The binder covered a largely hydrophobic surface on the chloroplast ATP synthase epsilon chain of Adiantum capillus-veneris. This surface comprised a face of β-strands, an exposed strand edge and neighbouring loops, with a few charged residues at its rim.

Target sequence: MVLSLCVMAPNRIVWNSEVREIILSTNSGQIGILPNHAPLLAALDMGVLKIRSDKQWSAMALMGGFAMIDNNRVIILVNEAERASEIDPEEARKSFQTAQAELAEAEGRRKLIEANLTFKRAKARLEASTIV

Starting minibinder, 64 residues: SRFERFLERLIESFDLLERIRKSGDPNAKVISDDGSSDPEELREEMRDELERFRDSEIYAHENQ

Backbone model:
Amino acid sequence: MVLSLCVMAPNRIVWNSEVREIILSTNSGQIGILPNHAPLLAALDMGVLKIRSDKQWSAMALMGGFAMIDNNRVIILVNEAERASEIDPEEARKSFQTAQAELAEAEGRRKLIEANLTFKRAKARLEASTIV
Amino acid sequence: SRFERFLERLIESFDLLERIRKSGDPNAKVISDDGSSDPEELREEMRDELERFRDSEIYAHENQ
Repeated sequence: MVLSLCVMAPNRIVWNSEVREIILSTNSGQIGILPNHAPLLAALDMGVLKIRSDKQWSAMALMGGFAMIDNNRVIILVNEAERASEIDPEEARKSFQTAQAELAEAEGRRKLIEANLTFKRAKARLEASTIV
Repeated sequence: SRFERFLERLIESFDLLERIRKSGDPNAKVISDDGSSDPEELREEMRDELERFRDSEIYAHENQ
């Protein structure tokens, strides 16, 4: 039994294949999806999508979006996505350190919101780059 | 176009949301970006996203 996974951004299809399992990142936590999962519509956090093909895991960083699960069909609509192979681990590590420092120094509502978004993006990219 | 297919999938997501909301199926779930199960909150989030994509000029006239 398999899931039909399609991950789409407005300008490209990021992933399109049959897979055995995915793990979604939401604000209520990580959710594992296996075949015959009940219908689900979820907003995705800035985080990592994990994908299992047979015994091997792949990862990608997602910058928010929505997941629709119905009848073993998984459609993930995202603003931006980067597959782990597209992410330079050294750049991701440096970006994370910079974002963490800027978040710690942010003052004021607008600056704090902006710094937090940058931090979440950098964290997701770093995590995706180190899982595989 | 790829943008048109993306919009179609987003519209399908609205259809699923409405079916979940109306059916009352205890197994079907909705999760908003604050973690709640409130379908109306997720609907608002999806509508904001749809409006953002419709306003995007990057791909609206350059699709081939």

The binder's first helix lay across target Pro10, Leu77, Met68 and Leu41, its strand paired with target residues 39 to 43, and its second helix covered target Phe66. All structures and binding outcomes were predictions, untested by experiment. Each mutant was made from the best design so far, termed the parent, and compared with it.

## Mutant 1: Phe6His

Carrying Phe6His, the binder was predicted to bind far worse than the parent. In the first helix, Phe6 had rested against target Met8, Ala9, Pro10 and Leu77. The mutant could not be placed reliably, suggesting that the smaller, more polar ring suited this nonpolar patch poorly.

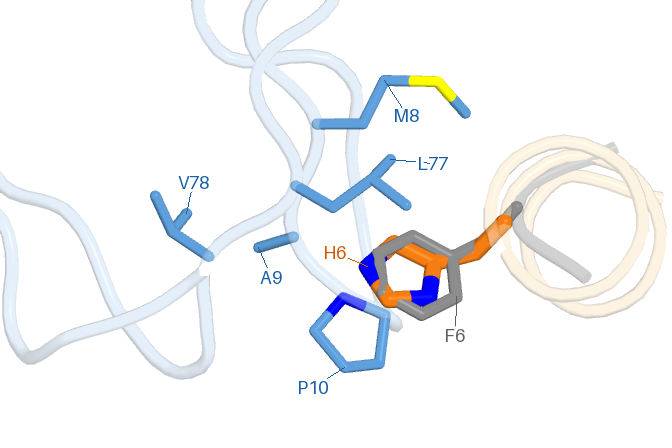
Phe6His, with the old side chain gray, the new one orange, and target Met8, Ala9, Pro10, Leu77 and Val78 blue. Each close-up shows one of several predicted models, with close polar atoms joined by dashes; the text follows the consensus of the predictions, so the two can differ.

## Mutant 2: Arg19Glu, Val30Glu

Arg19Glu with Val30Glu was predicted to strongly disfavor complex formation. Binder Arg19 had formed a salt bridge with target Asp70, while Val30, in the strand, grazed target Leu41. No dependable pose emerged; repulsion from Asp70 or a charge beside Leu41 could have been responsible.

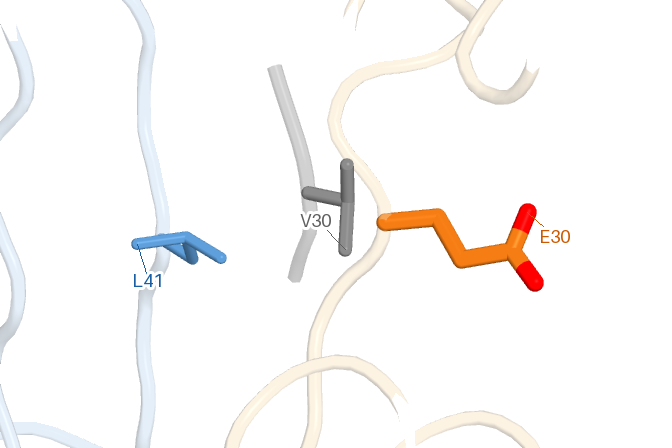
Val30Glu beside target Leu41, overlaid on the parent's pose.

## Mutant 3: Ala28Glu

Modelled engagement of the target by the Ala28Glu mutant waned sharply. Ala28, in the loop before the binder's strand, had sat against target Pro39. The binding mode became uncertain, perhaps because a long, charged side chain fitted badly there.

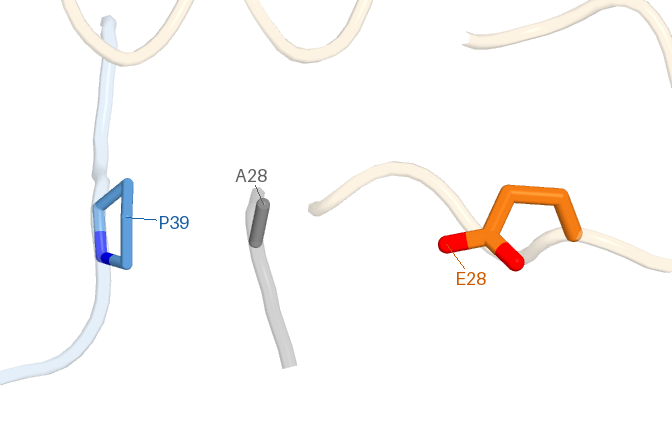
Ala28Glu beside target Pro39, overlaid on the parent's pose.

## Mutant 4: Ser13Ile, Lys29Met, Ile31Tyr

The Ser13Ile, Lys29Met and Ile31Tyr mutant lost much of its predicted affinity. Binder Lys29 and Ile31 had hydrogen-bonded to the target backbone, Ile31 also contacted target Leu40 and Ala42, and Ser13 skimmed the hydrophobic face. Extra bulk at 13 or 31 may have interfered, but no reliable complex was available to show this.

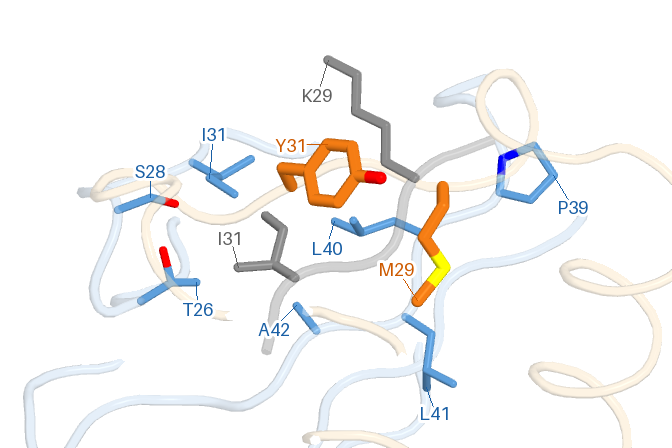
Ile31Tyr and Lys29Met near target Pro39, Leu40 and Ala42, overlaid on the parent's pose.

## Mutant 5: Arg5Val, Ile31Met

With Arg5Val and Ile31Met, the binder was severely impaired in predicted binding. Binder Arg5 had only brushed target Met8 and Ile13, whereas Ile31 lay within the strand pairing. Valine's low helix propensity may have mattered, but the pose was uncertain and this mutant did not separate the swaps.

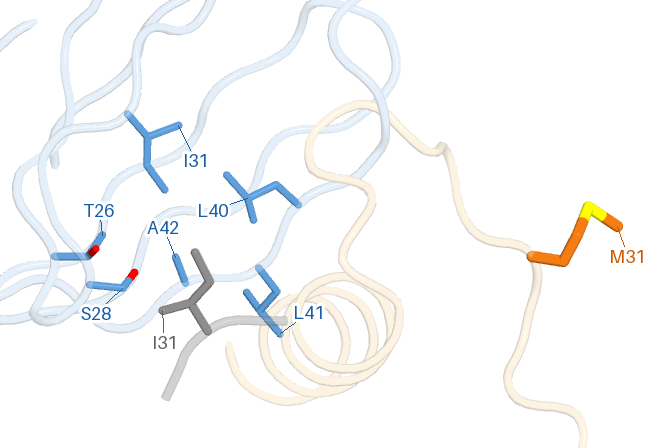
Ile31Met near target Ile31, Leu40 and Ala42, overlaid on the parent's pose.

## Mutant 6: Lys29Arg

Lys29Arg was predicted to favor complex formation, and this mutant became the parent. Both residues made the same backbone hydrogen bonds from the binder's strand to target Pro39 and Leu41, so the contacts did not explain the gain.

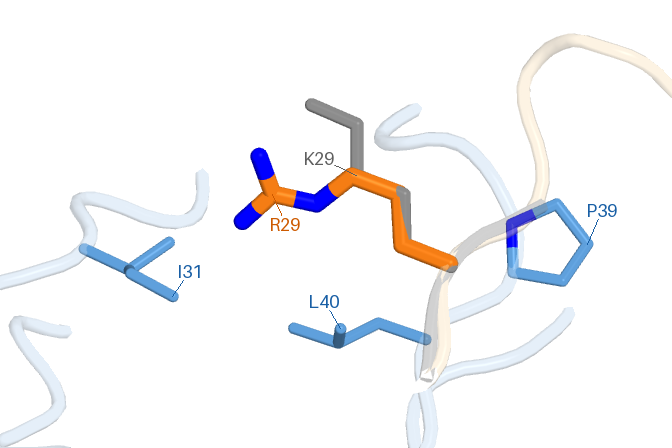
Lys29Arg with target Ile31, Pro39 and Leu40.

## Mutant 7: Phe6Leu, Asp33Leu

With Phe6Leu and Asp33Leu, computed engagement of the target waned. Leu6 reached only target Met8, giving up Ala9, Pro10 and Leu77. Binder Leu33 kept the loop's backbone bond to target Asn27 and added contact with Ala43 and Asp45. New packing here and from the second helix apparently could not offset the losses.

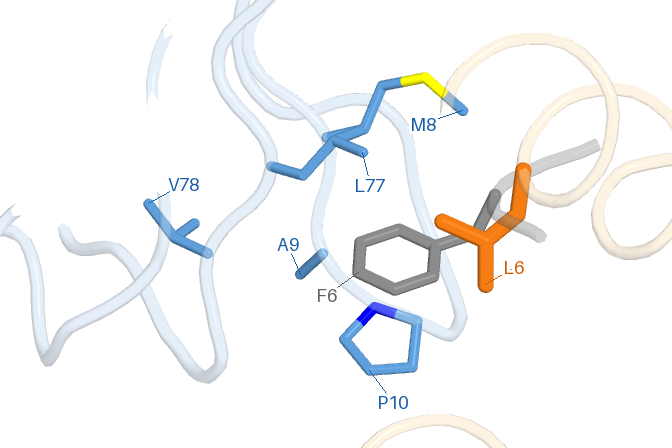
Phe6Leu with target Met8, Ala9, Pro10 and Leu77.

## Mutant 8: Leu16Asp, Leu42Phe, Glu45Trp

The Leu16Asp, Leu42Phe and Glu45Trp mutant suffered a large loss of predicted affinity. Binder Leu16 had contacted target Met68 and Asp70, binder Leu42 covered target Leu41 and Phe66, and Glu45 touched the target only lightly. An acid beside Asp70, or crowding around Phe66, might explain why no credible pose was found.

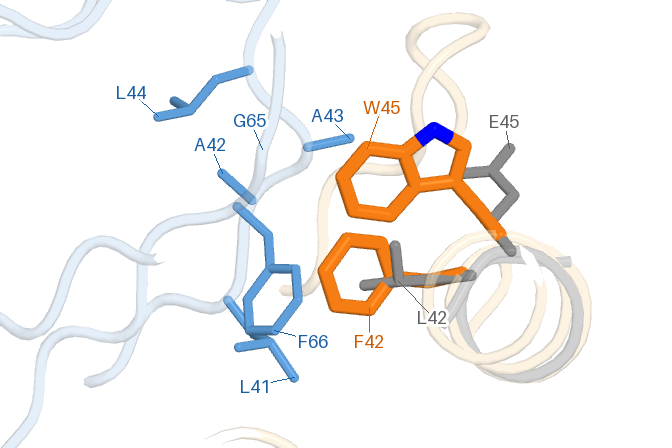
Leu42Phe and Glu45Trp with target Leu41, Ala43 and Phe66.

## Mutant 9: Arg5Met, Phe6Glu

Carrying Arg5Met and Phe6Glu, the binder was expected to bind far more weakly than the parent. Its placement was unresolved. A carboxylate facing target Met8, Pro10 and Leu77 was a plausible cause, although the peripheral swap at 5 may have contributed.

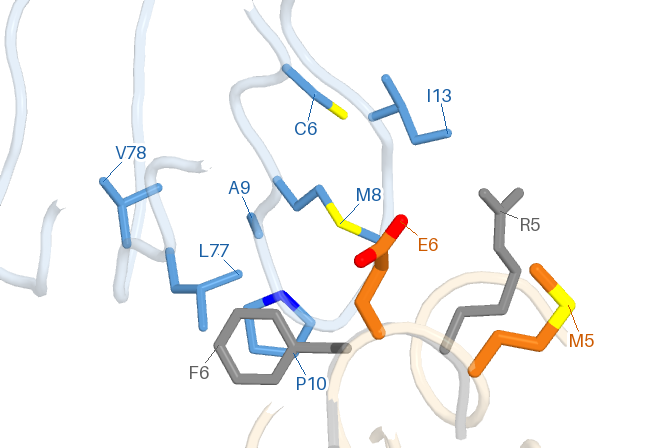
Phe6Glu and Arg5Met near target Met8, Pro10, Ile13 and Leu77, overlaid on the parent's pose.

## Mutant 10: Phe6His

Phe6His, now in the Arg29 parent, was again predicted to strongly disfavor complex formation. No trustworthy pose replaced the phenylalanine's packing against target Met8, Ala9, Pro10 and Leu77, implying that aromaticity alone was insufficient.

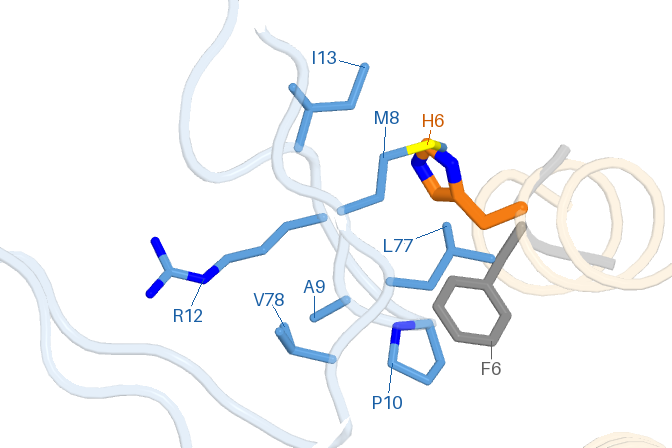
Phe6His near target Met8, Pro10 and Leu77, overlaid on the parent's pose.

## Mutant 11: Arg19Asn, Arg29Phe, Gly35Thr

Predicted engagement by the Arg19Asn, Arg29Phe and Gly35Thr mutant fell steeply. The swaps removed the charge paired with target Asp70, altered the pairing strand, and replaced a flexible loop glycine whose backbone bonded to target Ser28. The complex was poorly defined, and no single swap could be blamed.

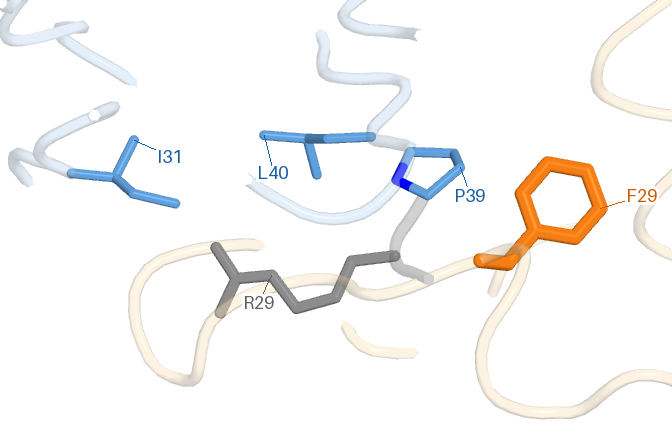
Arg29Phe with target Ile31, Pro39 and Leu40.

## Mutant 12: Ile31Met

The Ile31Met mutant roughly kept its predicted affinity, and the parent was retained. Methionine preserved the backbone bonds to target Leu41 and Ala43 and the packing against Leu40 and Ala42. It also reached the target's own Ile31, while bonds elsewhere to target Asn11 and Ser28 were lost. This tolerance implicated Arg5Val in mutant 5, although the parents differed.

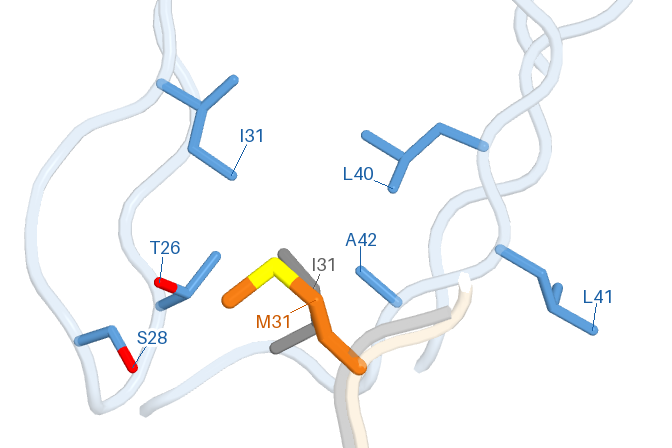
Ile31Met with target Ile31, Leu40 and Ala42.

## Mutant 13: Leu17Phe

With Leu17Phe, the binder was greatly impaired in modelled binding. Leu17, in the first helix, had leaned on target Leu41. The mutant had no well-defined pose, suggesting that a rigid, larger ring did not fit despite being hydrophobic.

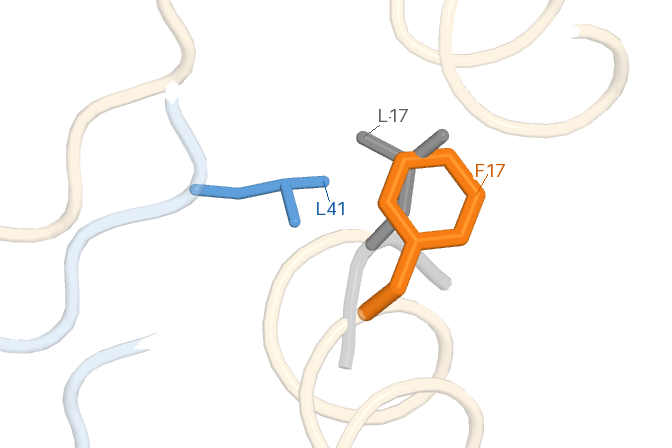
Leu17Phe with target Leu41.

## Mutant 14: Leu17Glu

Leu17Glu was computed to heavily disfavor complex formation. It offered a charge where leucine had met target Leu41, and placement was again unreliable. The position seemed to need both nonpolar character and a suitable shape.

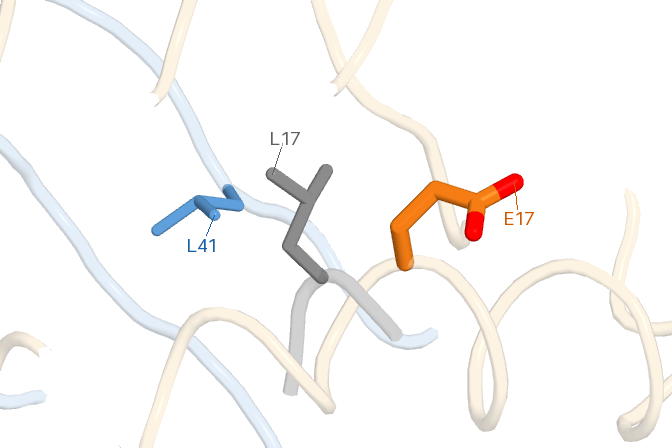
Leu17Glu beside target Leu41, overlaid on the parent's pose.

## Mutant 15: Arg9Pro, Ile31Leu

Expected engagement by the Arg9Pro and Ile31Leu mutant weakened greatly. Binder Pro9 still contacted target Met8, Ile75 and Leu77 and removed a like charge near target Arg73, but may have strained the helix. Binder Leu31 kept the strand pairing while trading target Leu40 for Thr26. Bonds elsewhere to target Asn11 and Ser28 disappeared.

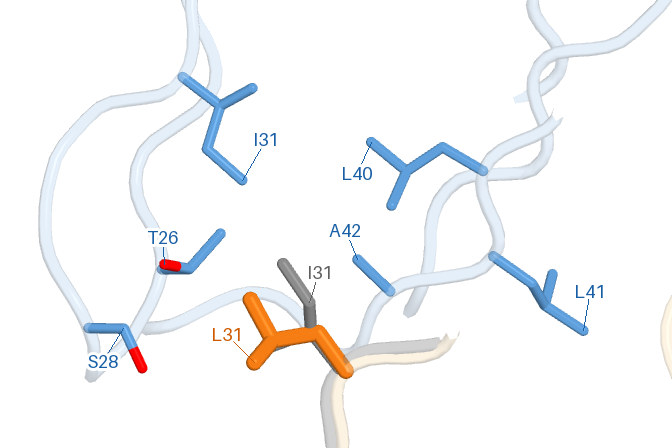
Ile31Leu with target Thr26, Leu40 and Ala42.

## Mutant 16: Ser13Ala, Ala60Glu

The Ser13Ala and Ala60Glu mutant gained greatly in predicted affinity and became the parent. Ala13 settled against target Met68, which serine had only grazed, and binder Leu16 gained contact with target Leu41. A small, nonpolar, helix-favoring residue plausibly suited this face. Position 60, in the second helix, made no lasting target contact, but an indirect contribution remained possible.

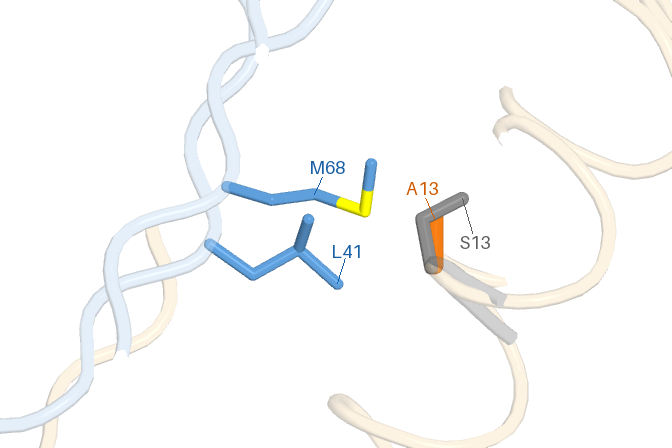
Ser13Ala with target Leu41 and Met68.

## Mutant 17: Ala28Leu, Asp33Gln

Carrying Ala28Leu and Asp33Gln, the binder was predicted to bind far worse than its new parent. The two loop positions kept their contacts with target Pro39 and Asn27, and Gln33 added target Ala43. However, binder Leu16 lost target Leu41, and binder Ile20 lost target Pro39 and Leu40, possibly because bulk at 28 displaced the first helix.

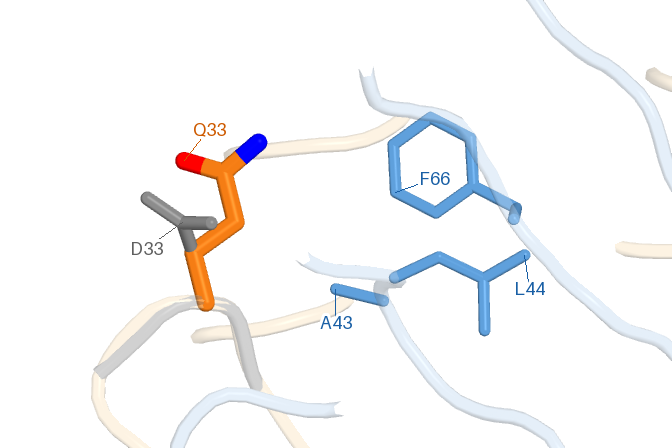
Asp33Gln with target Ala43, Leu44 and Phe66.

## Mutant 18: Arg2Ile, Ser32Ala, Phe53Leu

Together, Arg2Ile, Ser32Ala and Phe53Leu were predicted to favor complex formation, and all were carried forward. At the start of the first helix, Ile2 packed against target Asn11 and Arg12, which arginine had merely brushed. Binder position 32 remained marginal, and Leu53 loosened contact with target Pro10. The new packing may have helped, but no swap was tested alone.

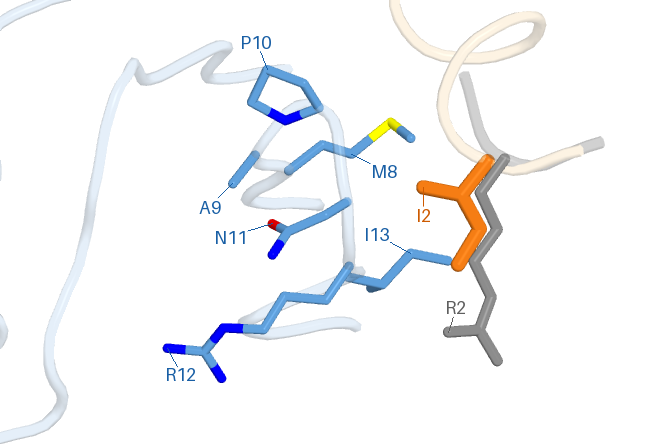
Arg2Ile with target Pro10, Asn11 and Arg12.

## Mutant 19: Glu45Asp

The Glu45Asp mutant kept about the same predicted affinity and was not adopted. Both acids contacted target Phe66 from the second helix, suggesting that the shorter side chain sufficed. Binder Ile31 gained contact with target Ser28 without evident benefit.

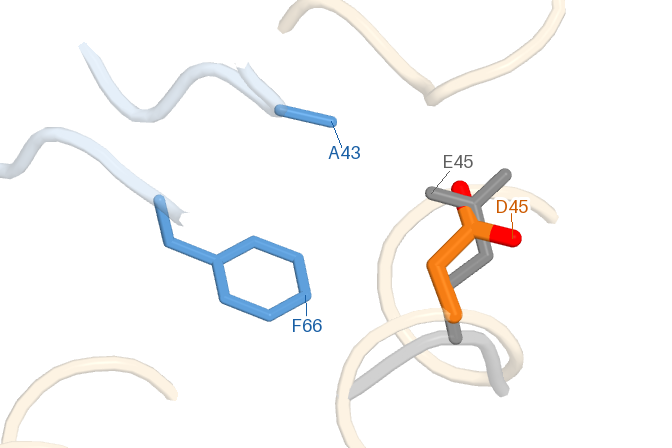
Glu45Asp with target Ala43 and Phe66.

## The resulting interface

Mutant 18 was the best design overall and was predicted to bind far better than the start. It carried Arg2Ile, Ser13Ala, Lys29Arg, Ser32Ala, Phe53Leu and Ala60Glu.

Final sequence: SIFERFLERLIEAFDLLERIRKSGDPNARVIADDGSSDPEELREEMRDELERLRDSEIYEHENQ

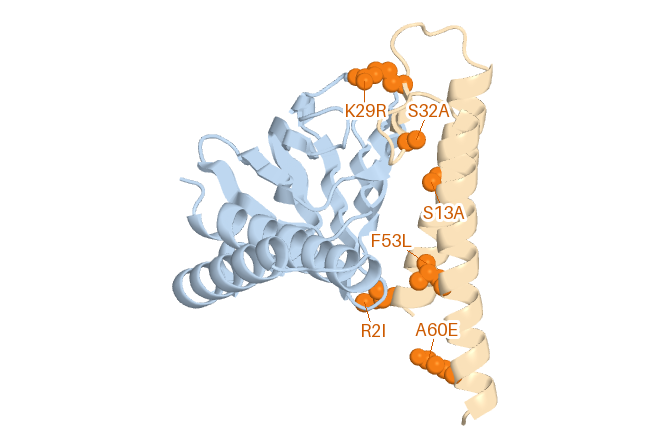
The final complex, with the target pale blue, the binder pale orange and side chains differing from the start as orange spheres.

The predictions favored a closely fitted nonpolar face on the binder's first helix: phenylalanine at 6 against target Met8, Pro10 and Leu77, alanine at 13 against target Met68, and leucines at 16 and 17 over target Leu41. Along the paired strand, they preferred arginine to lysine at 29 and accepted isoleucine or methionine at 31. The best design also had isoleucine at 2, alanine at 28, salt bridges from Glu12 and Arg19 to target Arg73 and Asp70, and binder Leu42 and Met46 over target Leu41 and Phe66. Either acid served at 45.

Histidine at 6, phenylalanine or glutamate at 17, and glutamate at 28 were each disfavored alone. With less certainty, because these swaps came in combinations, the predictions also argued against leucine or glutamate at 6, proline at 9, bulk at 13 or 28, and replacing binder Arg5 or Arg19.